# A nanobody against a Butyricicoccus FeoA-like protein

An arginine in a target loop is the landmark of this site: the starting nanobody meets it with backbone hydrogen bonds, side-chain packing and a salt bridge. The target is the ferrous iron transporter FeoA-like domain-containing protein from Butyricicoccus, possibly just one domain of it. All structures and binding effects here are model predictions, untested at the bench.

Target sequence: MTCCKSSLSQMPAGQQAVIGRIEVPETLAERLTALGILEGTTVKCLGAGPLGDPVAYEVRRTVIALRRADCMGIEVC

Starting nanobody: QVQLVESGGGLVQTGGSLRLSCAASGRTSSIGSMGWFRQAPGKEREFVSSILWEYGMAFYANSVKGRFTISRDNAKNTVYLQMNSLKAEDTAVYYCAADIRPGTVSLEAENYNYWGQGTQVTVSS

Backbone model:
């Protein structure tokens, strides 16, 4: 069964979702892995900064800022 | 190797204001975020506020939203915490903390390796 196809970059502020397939450059993948952000991880969108980018996400009491371009390869369900 | 030094603590009456400063030195180019935790006697260190270094995005604990404002001065590698409308429950030692992971703020004290020595804030009625 396939998750609903959305990317992390399309999440509205306040929404929670579950991380699905991650297809990003190796350096970002290593960063996400180091933070424990893997397929199955729950994420909450906190909204964008004043300039509209980057977007902040909360994962297990950690906030990480990702640029929208970096989020396009990260699916959410 | 980041060294953090706080200043600006003191004694103030309820409703008053204080401004804390934290200056970073050492390998400051590696800083992803800087901010503040506080610890009251007999309690664990709790998150107060942090600012993402590169992006300038600020985050606050619910207990201080609307009363505290965090800001930074990139040229001086310094963050400031403006504390207004202080309450007795704000009494604590305030610790500066730094996270060297890019674009990252942890809400949990145990995830930080870089701390200042603390500055006492006492709010009397």
């Amino acid at each position: 069964m396939t998750c609903c196809k959305s990317s992390l970059s399309q999440m509205p502020a306040g929404q929670q979702a579950v991380i699905g397939r991650i297809e990003v450059p190796e350096t970002l993948a290593e960063r996400l892995t180091a933070l424990g952000i893997l397929e199955g991880t729950t994420v909450k969108c906190l909204g964008a900064g004043p300039l509209g980018d980057p977007v902040a996400y909360e994962v297990r009491r950690t906030v990480i800022a990702l640029r929208r371009a970096d989020c396009m390869g990260i699916e959410v369900c | 190797q980041v060294q953090l030094v706080e200043s600006g603590g003191g004694l103030v009456q309820t409703g008053g204001s204080l401004r804390l400063s934290c200056a970073a030195s050492g390998r400051t180019s590696s800083i992803g975020s800087m901010g503040w935790f506080r610890q009251a006697p007999g309690k664990e260190r709790e998150f107060v506020s942090s600012i993402l270094w590169e992006y300038g995005m600020a985050f606050y604990a619910n207990s201080v939203k609307g009363r505290f404002t965090i800001s930074r001065d990139n040229a001086k590698n310094t963050v400031y915490l403006q504390m207004n409308s202080l309450k007795a429950e704000d009494t604590a030692v305030y610790y500066c903390a730094a996270d060297i992971r890019p674009g990252t703020v942890s809400l949990e004290a145990e995830n930080y390796n870089y701390w200042g020595q603390g500055t006492q804030v006492t709010v009397s009625s």

Numbering runs sequentially along each chain, without an antibody scheme. That arginine is target Arg61. Binder CDR3 pairs backbone to backbone with it and with target strand residues Val63 and Ala65, while CDR2 lies around target Pro54. Every swap is in the binder, and each variant is compared with the template, the best design so far.

## p.Tyr55Ala and p.Ser106Gln

Together, p.Tyr55Ala in CDR2 and p.Ser106Gln in CDR3 are predicted to stabilize the complex. Ala55 keeps the tyrosine's contact with target Pro54 but not with Ala65. Where serine only grazed target Thr62, the longer Gln106 rests against it and forms a hydrogen bond. Binder Met57 trades target Pro54 for Ala48, and binder Leu107 gains target Glu58 and Val63, suggesting that the interface resettles. Both swaps enter the template.

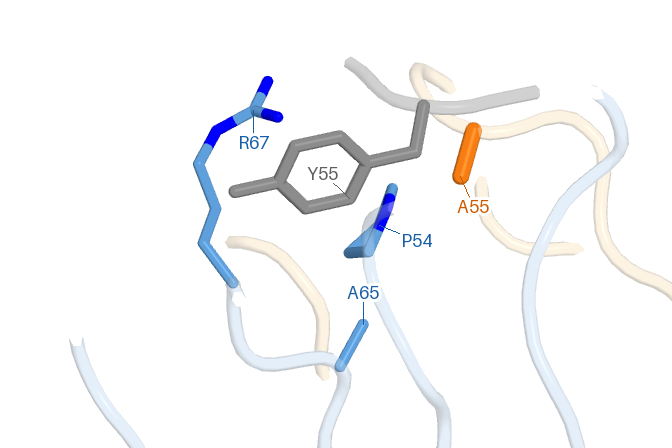
Close-up of p.Tyr55Ala (old side chain gray, new orange) with target Pro54, Ala65 and Arg67 (blue). These views use one predicted model apiece and draw its polar contacts as dashes; only those that persist from model to model count as bonds in the text.

## p.Phe59Glu and p.Gly103Leu

Combining p.Phe59Glu with p.Gly103Leu is predicted to destabilize the complex greatly. No reliable pose emerges. In the template, CDR2's Phe59 covers target Leu46, Ala56 and Val63, a nonpolar patch likely to suit a carboxylate poorly. Leucine also adds bulk where CDR3's Gly103 bonds to the backbone of target Ala65.

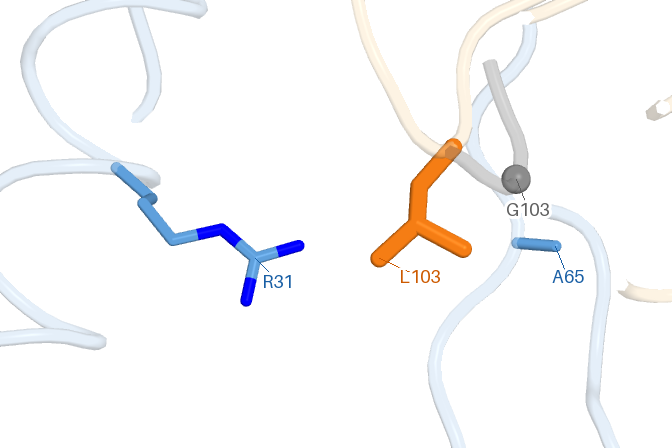
Close-up of p.Gly103Leu with target Arg31 and Ala65.

## p.Thr104Met and p.Leu107Asn

The CDR3 swaps p.Thr104Met and p.Leu107Asn are predicted to destabilize the complex severely. Binder Thr104 had little contact, but Leu107 lay against target Glu58, Arg61 and Val63. A short, polar asparagine may cover them poorly, although the variant's placement is too uncertain to tell.

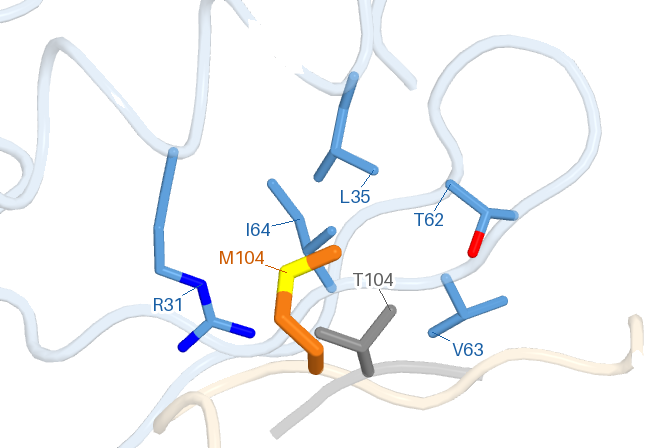
Close-up of p.Thr104Met with target Arg31, Leu35, Thr62, Val63 and Ile64.

## p.Gln106Ser and p.Leu107Tyr

With p.Gln106Ser and p.Leu107Tyr, the model predicts a stabilized complex. Tyr107 retains leucine's packing and its backbone bonds to target Arg61, and adds a hydrogen bond to target Glu58. Restoring Ser106 gives up the bond to target Thr62, while binder Arg101 regains contact with target Leu35. Tyrosine's pairing of a broad ring with a hydroxyl is the likelier source of the gain. Both swaps carry forward.

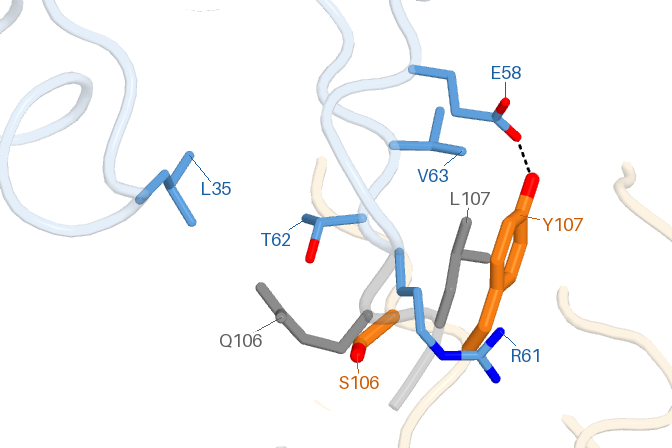
Close-up of p.Leu107Tyr and p.Gln106Ser with target Leu35, Glu58, Arg61, Thr62 and Val63.

## p.Arg101Tyr and p.Val105Tyr

Introducing p.Arg101Tyr and p.Val105Tyr into CDR3 is predicted to destabilize the complex heavily. The model cannot place this variant with confidence. Binder Arg101 leaned on target helix residue Leu35, and Val105 paired with the backbone of target Val63. Valine favors an extended strand, so replacing it may disturb that pairing.

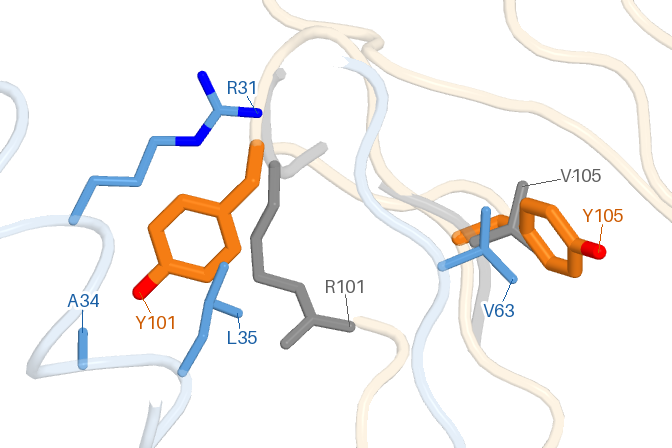
Close-up of p.Val105Tyr and p.Arg101Tyr with target Arg31, Ala34, Leu35 and Val63.

## p.Leu52Phe and p.Gly103Lys

The pair p.Leu52Phe and p.Gly103Lys is predicted to destabilize the complex. CDR2's Leu52 only brushed target Ala65, whereas phenylalanine reaches Val63, Ile64 and Ala65. Lys103 keeps its backbone bond to target Ala65, adds packing there and bonds through its backbone to target Arg31. Binder Arg101 loses target Leu35. These mostly richer contacts do not explain the decline, though lysine's charge near target Arg31 may contribute.

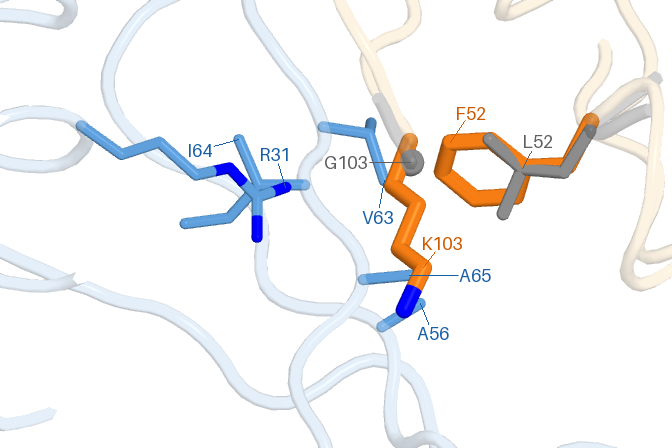
Close-up of p.Gly103Lys and p.Leu52Phe with target Arg31, Ala56, Val63, Ile64 and Ala65.

## p.Pro102Trp and p.Glu108Trp

A large predicted destabilization follows p.Pro102Trp and p.Glu108Trp in CDR3. No dependable pose remains. The swaps remove a loop-stiffening proline, whose backbone bonded to target Arg31, and the glutamate that formed the salt bridge with target Arg61. Tryptophan supplies neither the backbone constraint nor the charge.

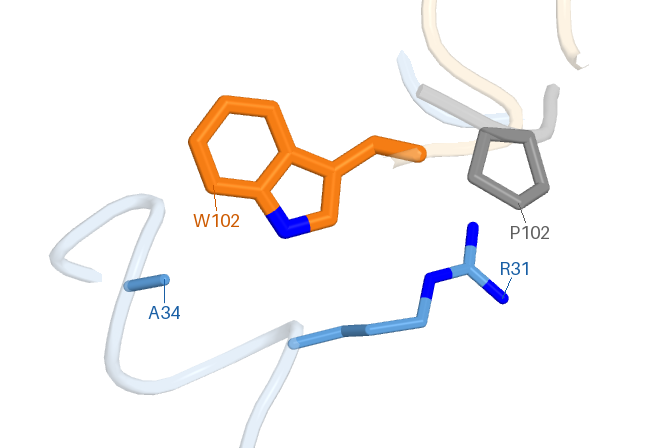
Close-up of p.Pro102Trp with target Arg31 and Ala34.

## p.Gly103Arg and p.Tyr107Trp

Pairing p.Gly103Arg with p.Tyr107Trp is predicted to destabilize the complex sharply. Arg103 adds packing and a hydrogen bond at target Ala65, but brings positive charge close to target Arg31 and Arg67. Trp107 lies against target Arg61, Thr62 and Val63, losing Glu58 and part of the backbone bonding to Arg61. Repulsion and the lost bonds could both matter.

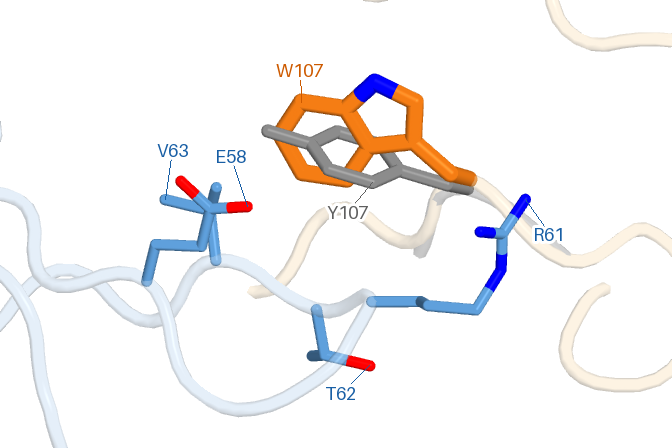
Close-up of p.Tyr107Trp with target Glu58, Arg61, Thr62 and Val63.

## p.Ala55Pro and p.Tyr107Gly

The variant with p.Ala55Pro and p.Tyr107Gly is predicted to destabilize the complex drastically. Its pose is unresolved. Glycine removes the whole side chain that spanned target Glu58, Arg61 and Val63, and proline may distort CDR2 where Ala55 met target Pro54.

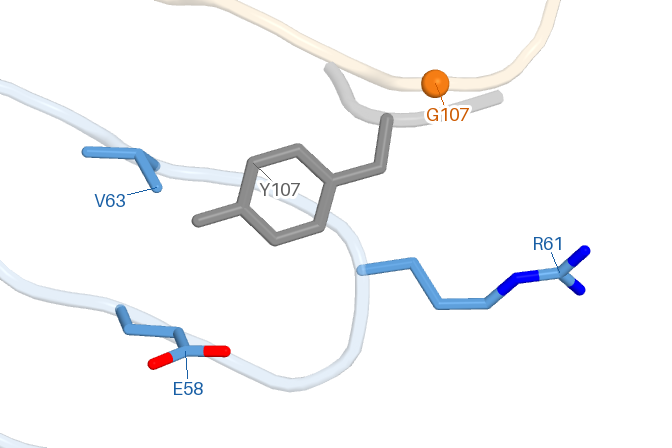
Close-up of p.Tyr107Gly with target Glu58, Arg61 and Val63.

## p.Val105Ile and p.Tyr107Gln

Under p.Val105Ile and p.Tyr107Gln, the complex is predicted to be far less stable. Ile105 preserves the backbone pairing with target Val63. Gln107 still holds target Arg61 but lets go of Glu58 and Val63. Binder Phe59 and Arg101 also lose target Ala56 and Leu35, respectively. Backbone pairing alone appears insufficient.

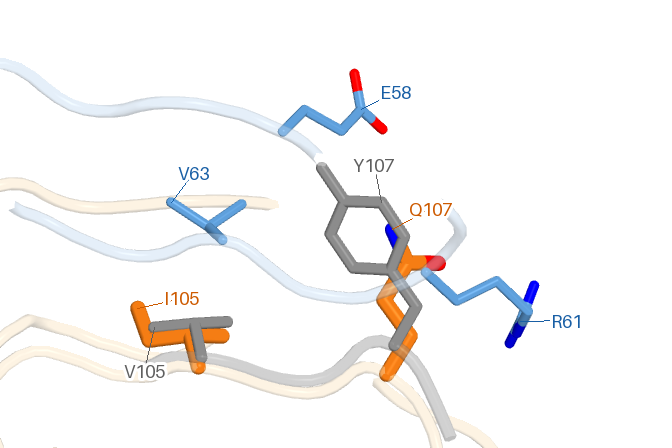
Close-up of p.Tyr107Gln and p.Val105Ile with target Glu58, Arg61 and Val63.

## p.Phe59Tyr and p.Thr104Asn

The model expects p.Phe59Tyr with p.Thr104Asn to destabilize the complex strongly. Tyr59 keeps target Leu46 and Val63 but loses Ala56, perhaps because a hydroxyl fits this nonpolar patch badly. Asn104, like threonine, only skims the target, and binder Arg101 loses target Leu35. These modest changes hardly account for the size of the drop.

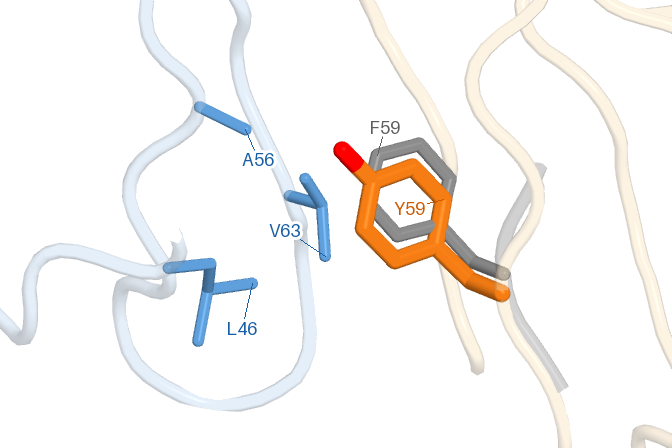
Close-up of p.Phe59Tyr with target Leu46, Ala56 and Val63.

## p.Leu52Arg and p.Val105Leu

Swapping in p.Leu52Arg and p.Val105Leu is predicted to destabilize the complex by a wide margin. The model finds no convincing pose. Arginine brings charge to a position that grazed nonpolar target Ala65, and leucine lacks the beta-branching that may help binder Val105 pair with target Val63.

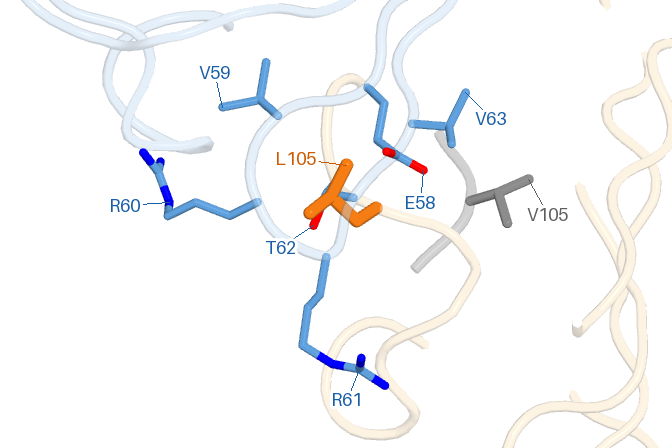
Close-up of p.Val105Leu, overlaid on the template's pose, with target Glu58, Val59, Arg60, Arg61, Thr62 and Val63.

## p.Phe59Tyr and p.Ser106Asn

Alongside p.Ser106Asn, p.Phe59Tyr gives a variant predicted to destabilize the complex. Asn106 gains a hydrogen bond to target Thr62, which serine lacked, but Tyr59 again loses target Ala56. The repeated loss suggests that phenylalanine fits better, though the swap is never tested alone.

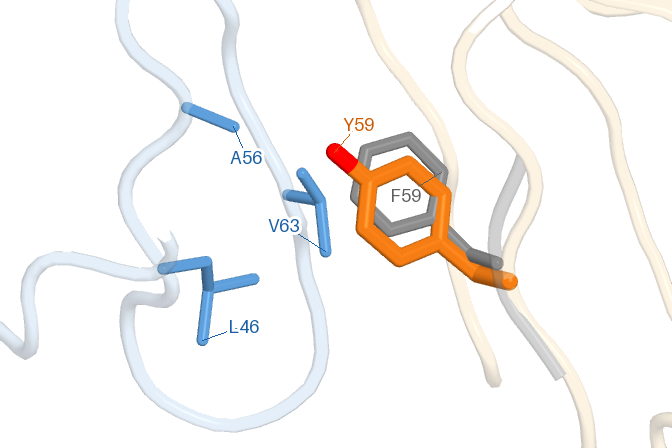
Close-up of p.Phe59Tyr with target Leu46, Ala56 and Val63.

## p.Gly103Asn and p.Thr104Ile

Jointly, p.Gly103Asn and p.Thr104Ile are predicted to stabilize the complex. Asn103 keeps the backbone bond to target Ala65 and adds packing without bringing charge near the target's arginines. Ile104 turns threonine's glancing touch into hydrophobic contact with target Leu35, which binder Arg101 releases. Either swap may be responsible, and both join the template.

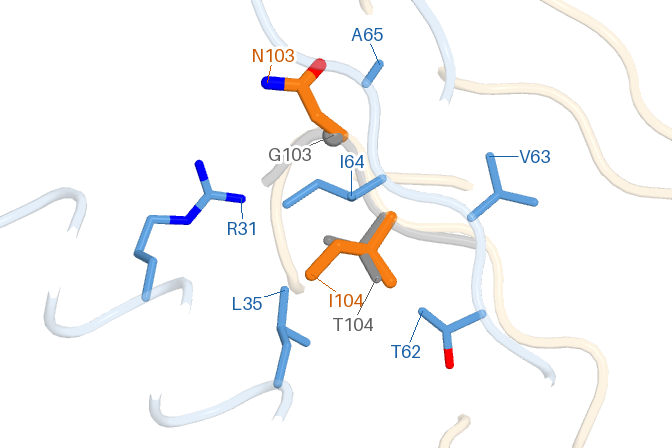
Close-up of p.Thr104Ile and p.Gly103Asn with target Arg31, Leu35, Thr62, Val63, Ile64 and Ala65.

## p.Glu54Tyr and p.Ile104Trp

Adding p.Glu54Tyr and p.Ile104Trp is predicted to destabilize the complex greatly. Neither residue at CDR2 position 54 makes lasting contact with the target. Trp104 keeps target Leu35 and also reaches Ile64. The contacts leave the result unexplained, though the indole may be too bulky.

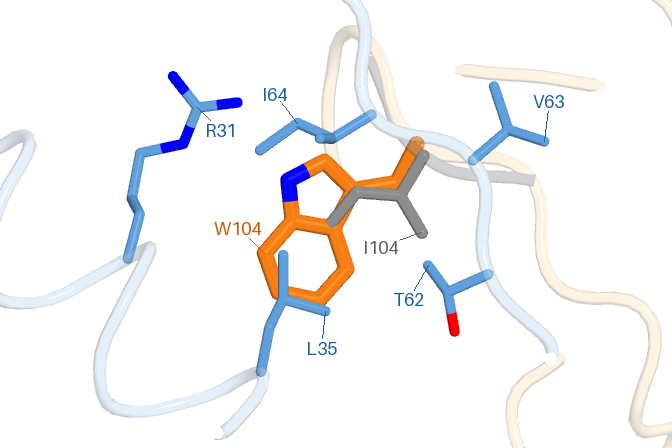
Close-up of p.Ile104Trp with target Arg31, Leu35, Thr62, Val63 and Ile64.

## p.Ile104Arg and p.Tyr107Glu

For p.Ile104Arg with p.Tyr107Glu, the prediction is a severely destabilized complex. No trustworthy pose results. Arginine puts charge where isoleucine met nonpolar target Leu35, and glutamate could repel target Glu58, formerly the tyrosine's hydrogen-bond partner.

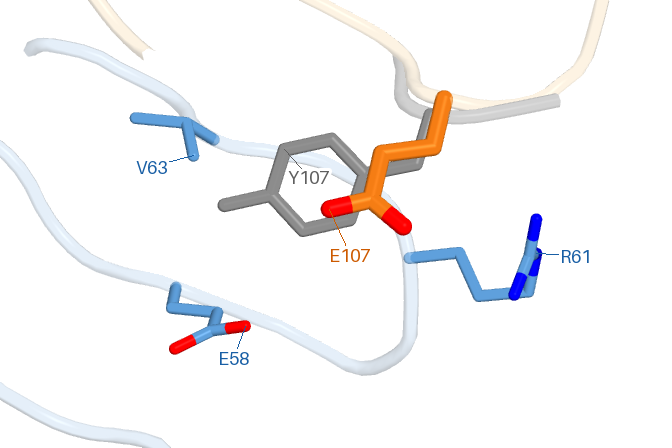
Close-up of p.Tyr107Glu with target Glu58, Arg61 and Val63.

## The final design

The best design carries p.Tyr55Ala, p.Gly103Asn, p.Thr104Ile and p.Leu107Tyr. It is predicted to form a far more stable complex than the starting nanobody, with a confidently modelled interface.

Final sequence: QVQLVESGGGLVQTGGSLRLSCAASGRTSSIGSMGWFRQAPGKEREFVSSILWEAGMAFYANSVKGRFTISRDNAKNTVYLQMNSLKAEDTAVYYCAADIRPNIVSYEAENYNYWGQGTQVTVSS

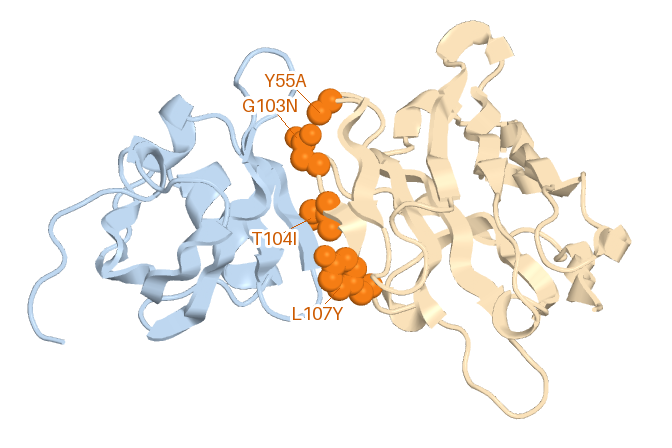
The whole final complex, target pale blue and binder pale orange, with side chains that differ from the start as orange spheres.

## What this target wants

Because the swaps come in pairs, preferences at single positions are inferences. The predictions favor a CDR3 whose residues 103, 105 and 107 pair with the backbone of target Ala65, Val63 and Arg61. Along it, they favor neutral asparagine at 103, a medium-sized hydrophobe at 104 against target Leu35, valine at 105, and tyrosine at 107 for both packing and a bond to target Glu58. Binder Pro102 and Glu108 stay as partners of target Arg31 and Arg61. In CDR2, the favored design has a small Ala55 beside target Pro54, Met57 against target Ala48, Gly49 and Ala56, and Phe59 over the nonpolar patch.

The predictions argue against positive charge at binder 103, polar groups at 59, very large or charged residues at 104, and giving up Tyr107. Extra contacts alone do not ensure a predicted gain.